Nanobody variants against alpha-ribazole phosphatase

The target was alpha-ribazole phosphatase from Hymenobacter: MDLYLIRHTRVATPAGICYGRADVPVAATYPEDEAAVRARLTDVLAANPAIYSSPLTRCRRLAEALAPGPIRFDDRLREYDFGHWELQPWDKLPAAELDPWMADYVAVPAPGGESFQDLHTRATTFLTELLTQPDTPEVAVLFSHSALIRALLCHCLGLPLANAFRLDIDYGSISKVRHRHGRFNVVYTNG

The starting nanobody, numbered sequentially rather than by an antibody scheme, was: QVQLQESGGGSVQAGGSLRLSCVASGSRVRFMLMDWYRQAPGKQRELVAGITPQGTTIYGDFVKGRFTISRDNAKNTVYLQMDSLKPEDTAVYYCAAKTPFGDSEDAKYWGHGTQVTVSS

The predicted pose of the binder on its target:
């Protein structure tokens, strides 16, 4: 299978606001941002791939605009759940909560939310199901978020989750993974 | 807003040492991926060293054990200890930071740079 990982386009939320699971709107630049992603996916979309998406608006809107066929939405493709920190300024988060999380965000969950390990588990459960279904597609396109995409790439590379943010995954970026005979190759990232 | 200020650059003879400092404000270095880059005249900017929130380090191939990245979380500062300096190390050195979570933080934050000059 060739798997294409698409990060959603820019969002309208002010700089420095924490969000993940919160359903924030796309930026005013969305028409230009959509056109740029479409131009880079033209050949992939022409192959009539299987389409999967996070249900959050910033992914769903892009997927609905670009998909040549039906879209399978899956809650496991959502961004990191920051719990009580959602929609709060990063610089206003309580140090008593933030400091333990900053020391080990892989294992320590955001308060009322999830850890990066929790996100990795739901992401890899989705990927395993995608790869082992009876009618496994030859090409799949996945519309998702930066932390989810980083977790999948860490899994494919055997990269520790603590190093996930060494991977640059920009708005509207495309990363390509190839799965053959139980082996992953990351063909490119952040294209 | 993350702001980064480099210091500790200067002129040194070949074989000498310098220690660069990068002081951060607006976020804590223990939360950030912190990197040192350098750019010589007419060349592209290249990675020198990096450190993760968990303390994992990486180095550019040209470093060959001569440089050491470290941090002091209490001082909110990242260091680059540069030993056995060569004329080829002459460049402007930049501190860069990226926060692990936060969609508004897709681009790295950059300091203004500090000049290192190594004379033969």
């Amino acid at each position: 299978m060739d798997l294409y990982l698409i990060r959603h386009t820019r969002v309208a939320t002010p700089a420095g606001i924490c969000y993940g699971r919160a359903d924030v709107p796309v930026a005013a630049t969305y028409p230009e941002d959509e056109a740029a992603v479409r131009a880079r996916l033209t050949d992939v979309l022409a192959a009539n791939p299987a389409i999967y998406s996070s249900p959050l608006t910033r992914c769903r809107r892009l997927a609905e605009a670009l998909a040549p066929g039906p879209i399978r939405f899956d809650d496991r493709l959502r961004e990191y759940d920051f719990g009580h920190w959602e929609l709060q300024p990063w610089d206003k988060l309580p140090a008593a909560e933030l400091d333990p999380w900053m020391a080990d965000y892989v294992a320590v969950p955001a308060p009322g939310g999830e850890s990066f390990q929790d996100l990795h588990t739901r992401a890899t459960t989705f990927l395993t199901e995608l790869l082992t279904q009876p009618d496994t597609p030859e090409v799949a396109v996945l519309f998702s978020h930066s932390a989810l995409i980083r977790a999948l790439l860490c899994h494919c590379l055997g990269l520790p989750l603590a190093n996930a943010f060494r991977l640059d995954i920009d708005y509207g970026s495309i990363s390509k993974v190839r799965h053959r005979h139980g082996r992953f190759n990351v063909v490119y990232t952040n294209g | 807003q993350v702001q980064l200020q480099e210091s500790g650059g200067g002129s040194v003879q070949a074989g000498g040492s310098l220690r660069l400092s990068c002081v951060a404000s607006g976020s804590r270095v223990r939360f950030m991926l912190m990197d040192w880059y350098r750019q010589a005249p007419g060349k592209q900017r290249e990675l020198v060293a990096g450190i993760t929130p968990q303390g994992t380090t990486i180095y550019g191939d040209f470093v060959k054990g001569r440089f050491t990245i470290s941090r002091d979380n209490a001082k909110n500062t990242v260091y680059l200890q540069m030993d056995s300096l060569k004329p080829e190390d002459t460049a402007v050195y930049y501190c860069a930071a990226k926060t692990p979570f936060g969609d508004s933080e897709d681009a790295k934050y950059w300091g203004h740079g500090t000049q290192v000059t190594v004379s033969s």

All structures and binding changes here were computed predictions, and none was measured.

Variant 1. We begin with D to G at position 35 and P to K at position 100, which were predicted to destabilize the complex. In the template, our best design so far, D35 in CDR1 grazed the target's R166, while P100 in CDR3 rested against the target's Y105 and F165. The variant had no reliable pose, so we can only suspect that a charged lysine suited those aromatic rings poorly.

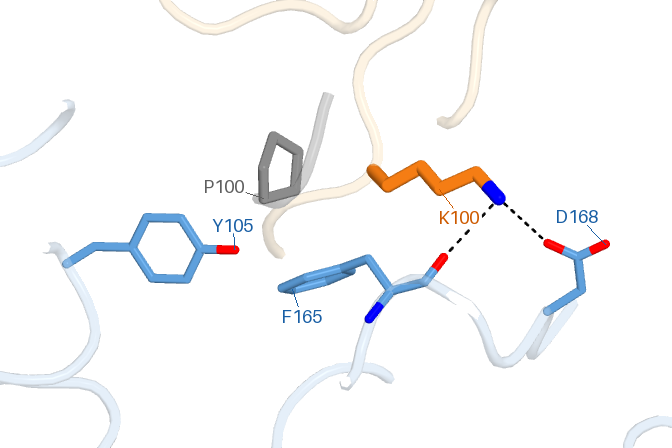
P to K at position 100 with target Y105, F165 and D168, showing the old side chain in gray, the new in orange and target residues in blue. These views use one predicted model apiece and draw its polar contacts as dashes; the text counts only contacts that most of the models share.

Variant 2. With R to H at position 30 and F to V at position 101, predicted binding went down. R30 had formed a salt bridge with the target's D99, and F101 had sat in an aromatic pocket of target Y80, F82, W90, W101, Y105, F116 and F165. Valine would probably underfill that space, though the new pose was too uncertain to tell.

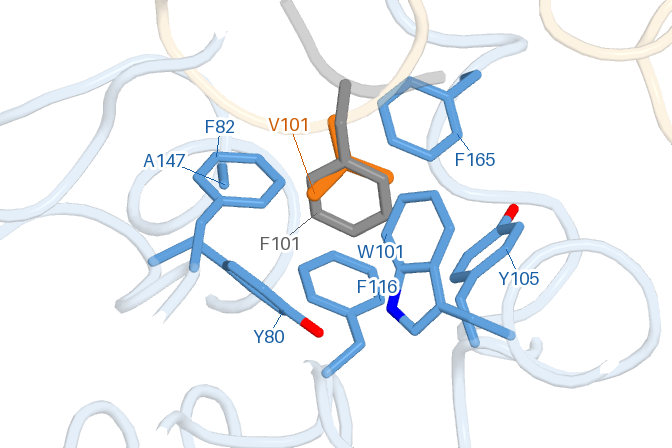
F to V at position 101, among target residues including Y80, F82, W101 and F116.

Variant 3. Against the template, R to K at position 30 with G to A at position 50 was predicted to bind worse. Lysine retained the charge that had paired with target D99, and alanine added just a methyl group where CDR2 brushed target R166. Without a dependable pose, the loss went unexplained.

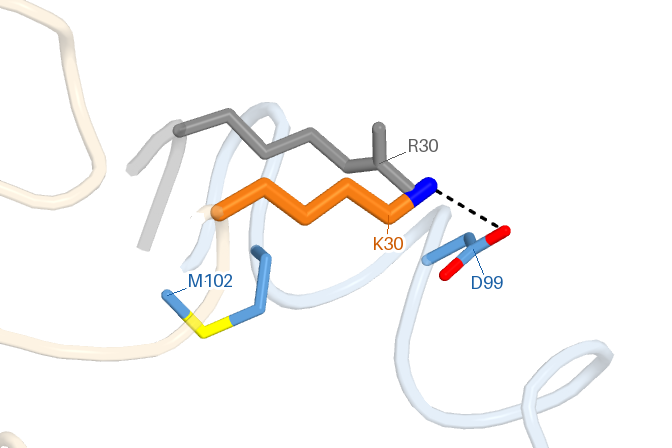
R to K at position 30, with target D99 and M102.

Variant 4. Changing P to T at position 100 and F to S at position 101 seemed to hurt predicted binding. Both original residues had leaned on the target's Y105 and F165. Small hydroxyl-bearing side chains would offer those rings less nonpolar surface, but that remains an inference, because this variant could not be placed reliably either.

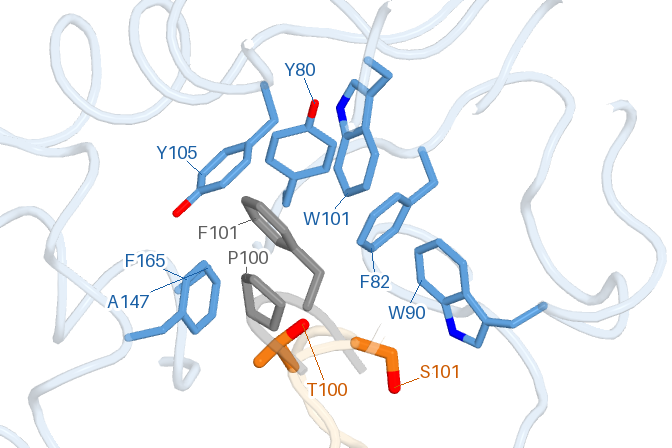
P to T at position 100 and F to S at position 101, with target residues including W101, Y105 and F165.

Variant 5. Next came T to L at position 52 and P to A at position 100, predicted to bind about as tightly as the template. T52 had only skimmed the target's N163 and R166, while P100 had met its aromatic rings. The pose was again uncertain, so the tie taught us little, and the starting design stayed as the template.

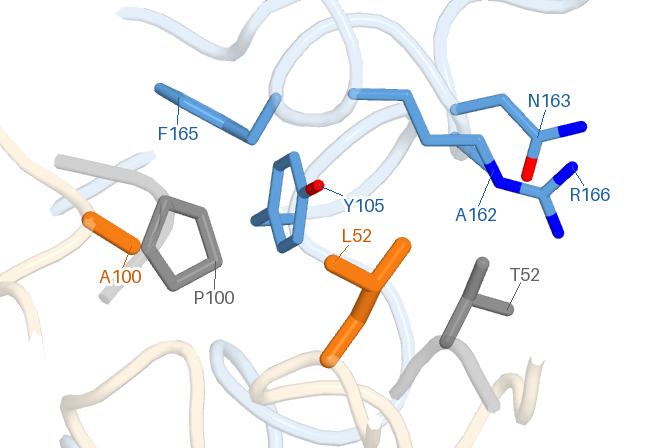
T to L at position 52 and P to A at position 100, with target residues including Y105, N163 and F165.

Variant 6. R to G at position 30 with G to R at position 102 greatly stabilized the modelled complex. Position 30 gave up its salt bridge to target D99. In CDR3, however, R102 lay against target W90, which glycine had hardly reached, and paired with target D91. Arginine suits such a spot, offering both a flat surface and a positive charge. The binder's R28 and F31 also picked up target L98 and A103, respectively, while its Q54 left target Y105. Both replacements entered the template.

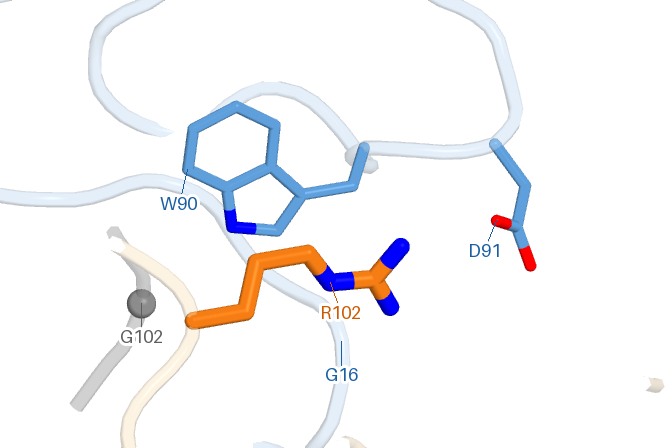
G to R at position 102, with target G16, W90 and D91.

Variant 7. When R to I at position 28 and L to M at position 33 were applied, computed binding fell. R28 had touched target L98 and paired with D99, and L33 had lain against target F165 and R166. Neither new residue kept a steady contact, and the pose shifted, suggesting that these CDR1 residues had helped seat the nanobody.

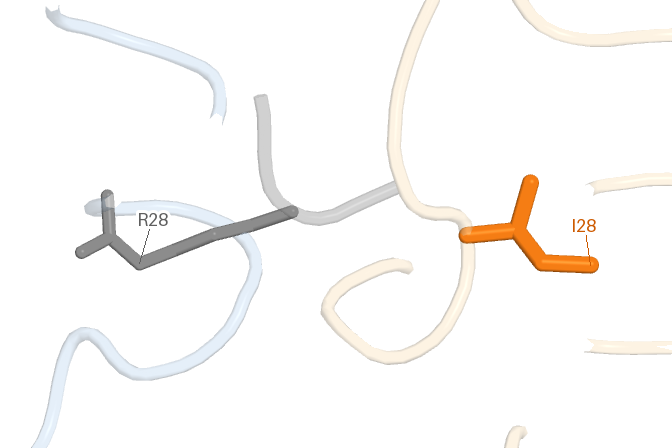
R to I at position 28, with the old binder laid onto the new pose and no target residue close enough to draw.

Variant 8. Compared with the template, F to Y at position 31 with T to N at position 52 bound better in the prediction. Y31 kept phenylalanine's packing on target D99 and M102, traded A103 for L98, and added a hydrogen bond to D99. Where threonine had made only glancing contact, N52 hydrogen-bonded to target N163 and the backbone of A162. Both seemed to supply polar partners the target could use, and both were carried forward.

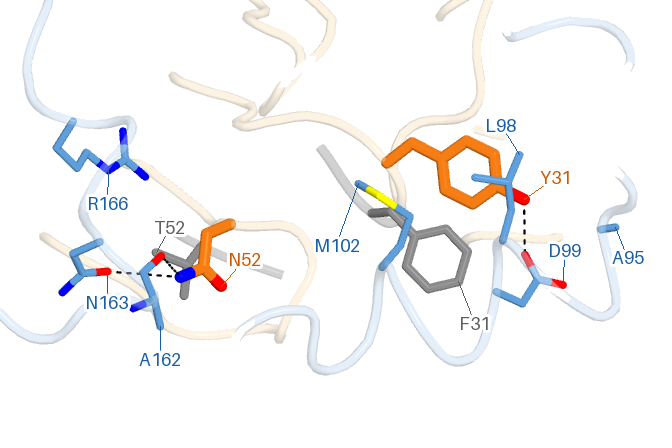
F to Y at position 31 and T to N at position 52, with target residues including D99, M102, A162 and N163.

Variant 9. P to M at position 100 with F to L at position 101 appeared to hurt predicted binding badly. M100 retained proline's partners, target Y105 and F165, but L101 no longer reached target Y80 or F116. Hydrophobic character alone was apparently not enough: the pocket probably needed a full ring, although losing proline's rigidity may also have mattered.

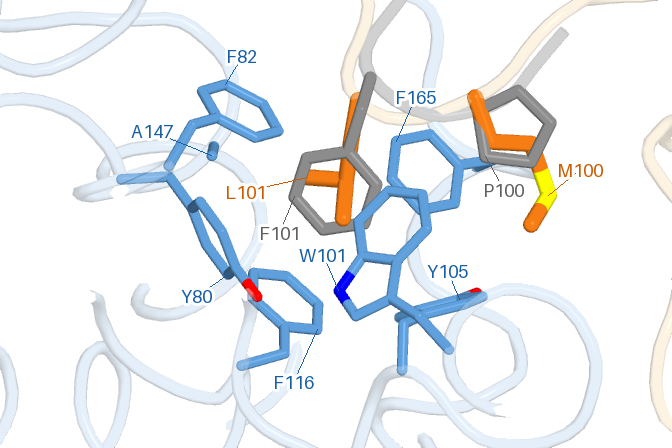
P to M at position 100 and F to L at position 101, with target residues including Y80, Y105, F116 and F165.

Variant 10. The variant with G to E at position 50 and S to M at position 104 was predicted to bind less tightly than the template. E50 formed a salt bridge with target R166, and M104, unlike serine, engaged target A15 and Y171. But the binder's D35 lost the salt bridge it had by now made with R166, and its K98 lost a hydrogen bond to the target's F165 backbone. Glutamate may simply have displaced a better partner.

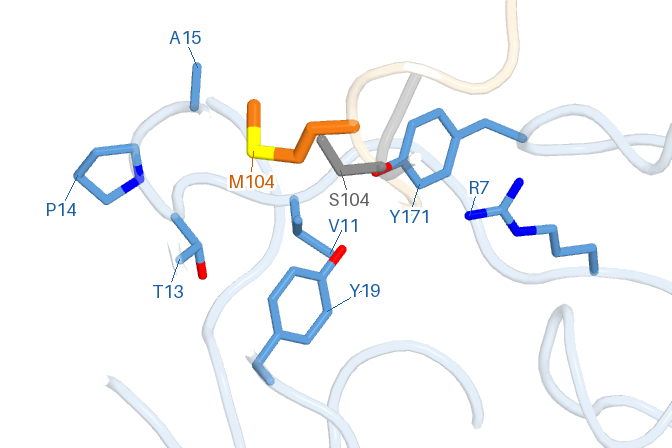
S to M at position 104, with target residues including A15 and Y171.

Variant 11. Y to L at position 31 with G to Y at position 50 destabilized the predicted complex. Leucine still touched target L98 and M102 but, lacking a hydroxyl, could not hydrogen-bond to D99. Y50 pressed against target R166, while the binder's L33 and D35 lost their hold on it. As with glutamate, a larger residue at position 50 seemed to crowd out existing contacts.

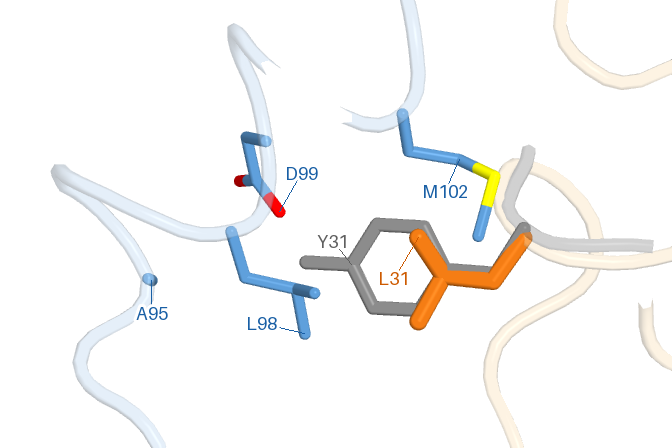
Y to L at position 31, with target A95, L98, D99 and M102.

Variant 12. With L to D at position 33 and E to N at position 105, modelled binding dropped. N105 lay against target Y171 just as glutamate had. D33, though, scarcely reached the target's F165 and R166, where leucine had packed, and the binder's K98 lost its backbone hydrogen bond. A short acid was probably a poor substitute for leucine beside that ring.

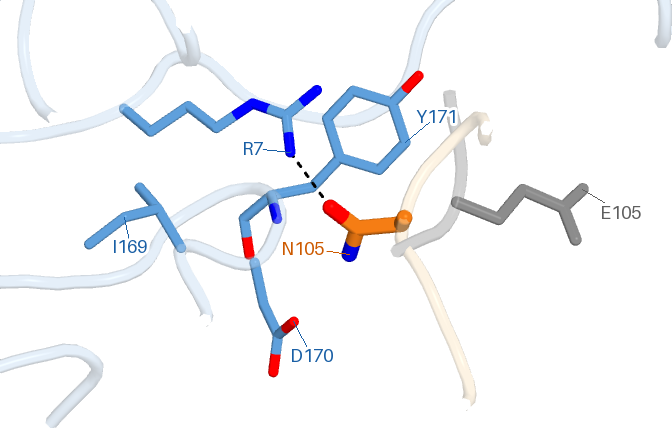
E to N at position 105, with target R7, I169, D170 and Y171.

Variant 13. Relative to the template, D to W at position 35 with P to V at position 100 was expected to bind worse. Tryptophan forfeited the salt bridge to target R166 and found no lasting contact in return. V100 kept target F165 but exchanged Y105 for M102. The binder's R28, L33 and N52 also lost interactions, so the disturbance seemed to spread across the loops.

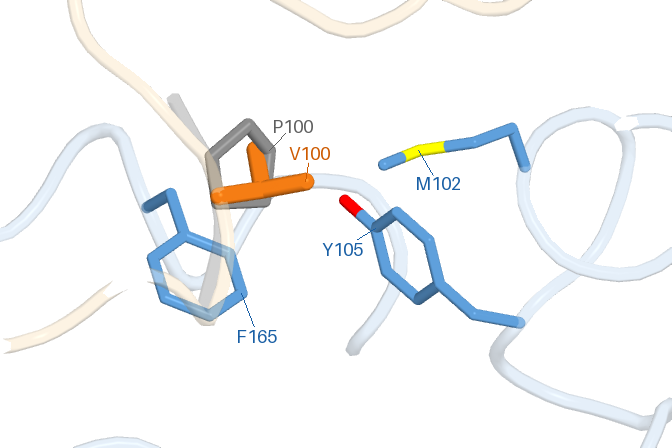
P to V at position 100, with target M102, Y105 and F165.

Variant 14. Y to F at position 31 with N to H at position 52 seemed to do great harm to predicted binding. F31 lost the hydrogen bond to target D99 and the contact with L98. H52 still bonded to the target's A162 backbone, but no longer to N163. The binder's L33 and D35 also let go of target R166, perhaps because the bulkier histidine fitted poorly nearby.

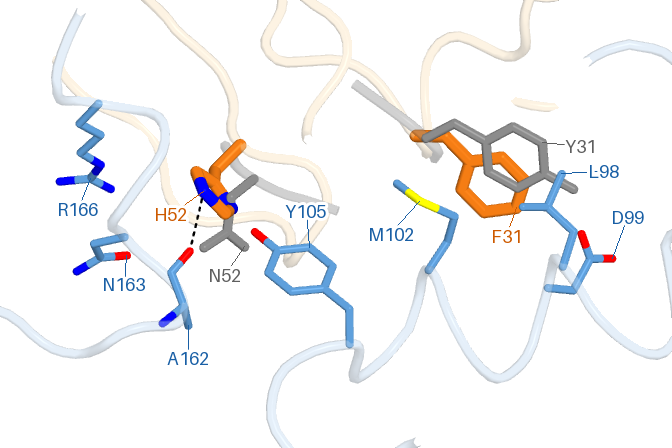
Y to F at position 31 and N to H at position 52, with target residues including D99, A162, N163 and R166.

Variant 15. Then came P to V at position 53 and D to N at position 106, predicted to bind more tightly than the template. V53 met target A103 and Y105, where proline had met M102. D106 had paired with target R7 but sat near the like charge of D170. Neutral N106 instead hydrogen-bonded to target R150, D170 and the I169 backbone, plausibly relieving that repulsion. Meanwhile the binder's E105 now paired with R7, and its Q54 gained target V106. Both replacements joined the template.

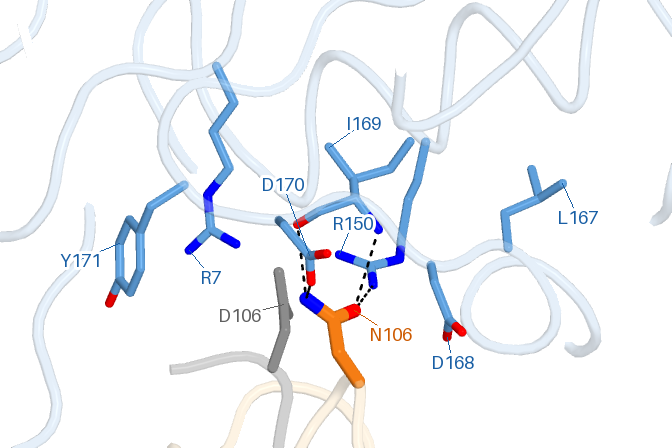
D to N at position 106, with target residues including R7, R150, I169 and D170.

Variant 16. N to A at position 52 with T to V at position 56 made the computed complex less stable. Alanine could not keep the hydrogen bond to target N163 and only grazed that region. V56 gained packing on target A162, where threonine had held no steady contact, but the binder's Q54 lost target V106. The added nonpolar contact apparently did not cover these losses.

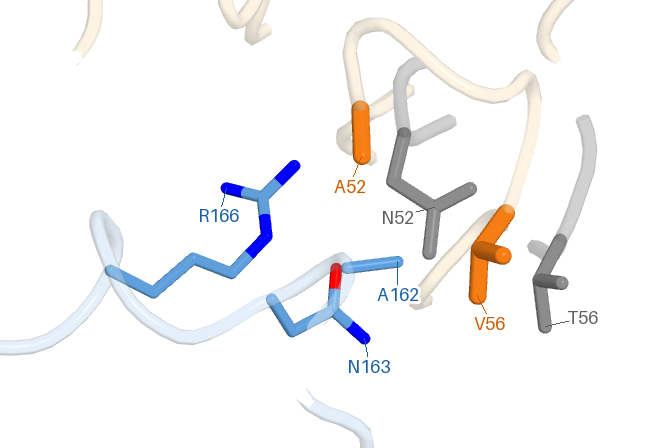
N to A at position 52 and T to V at position 56, with target A162, N163 and R166.

Variant 17. Once I to E at position 58 and E to W at position 105 were applied, predicted binding fell sharply. E58 kept isoleucine's packing on target R166 and even added a salt bridge. But E105 had paired with target R7 and R150, hydrogen-bonded to S146 and touched F165, whereas tryptophan merely lay against target Y171. The binder's K98 now sat near the like charge of R150. That basic patch probably needed its acid.

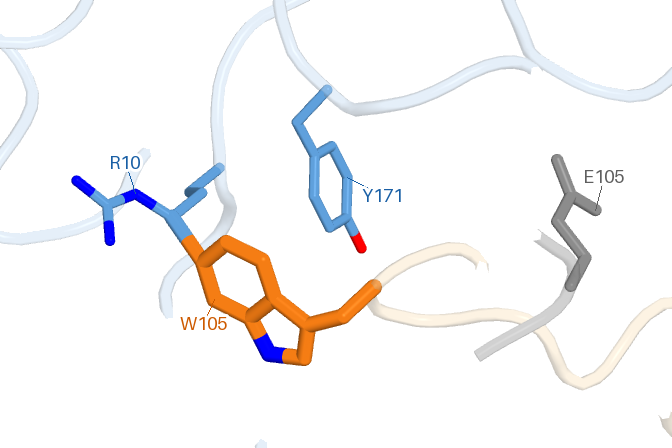
E to W at position 105, with the old binder laid onto the new pose and target R10 and Y171 drawn.

Variant 18. Set against the template, M to W at position 34 with Q to M at position 54 was predicted to bind far worse. Position 34 hardly touched target R166 either way. M54 lost glutamine's hydrogen bond to target D104 and its packing on V106. Farther off, the binder's D103 left target A15 and G16, and its E105 lost target R7. Position 34 usually faces a nanobody's core, so tryptophan may have distorted the loops.

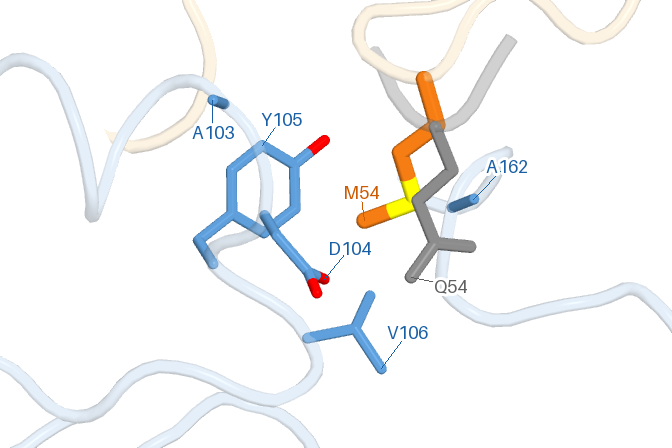
Q to M at position 54, with target residues including D104, V106 and A162.

The best design overall was variant 15, with a confidently modelled interface and far better predicted binding than the start. It carried G30, Y31, N52, V53, R102 and N106: QVQLQESGGGSVQAGGSLRLSCVASGSRVGYMLMDWYRQAPGKQRELVAGINVQGTTIYGDFVKGRFTISRDNAKNTVYLQMDSLKPEDTAVYYCAAKTPFRDSENAKYWGHGTQVTVSS

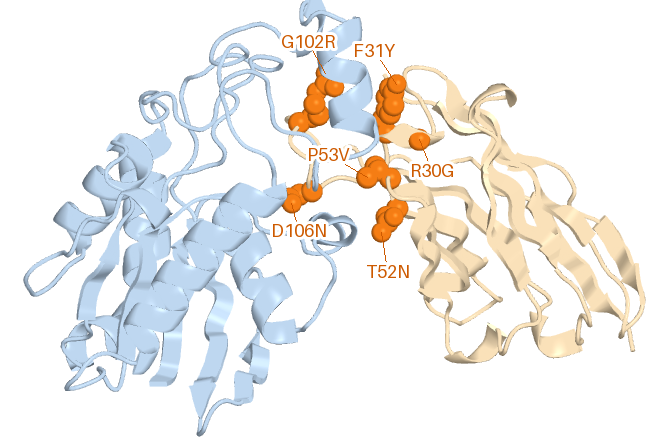
The whole final complex, with the target pale blue, the binder pale orange and side chains that differ from the start as orange spheres.

So what did this target want? Replacements always came in pairs, so each preference is an inference. In CDR3, the predictions favored phenylalanine at 101 for the target's aromatic pocket, flanked by proline at 100 and arginine at 102 against target W90. They favored lysine at 98 for target D168, glutamate at 105 for target R7 and R150, and a neutral amide at 106 beside target D170.

In CDR1 and CDR2, they favored tyrosine at 31, asparagine at 52 and glutamine at 54, hydrogen-bonding to target D99, N163 and D104, respectively. Leucine at 33 and valine at 53 supplied nonpolar packing, while aspartate at 35 and isoleucine at 58 held target R166.

The predictions argued against shrinking residue 101, enlarging glycine 50, putting bulky rings at 34 or 35, and exchanging well-placed polar groups for hydrophobic ones. Even a new salt bridge to target R166 brought no predicted gain when established contacts were lost alongside it.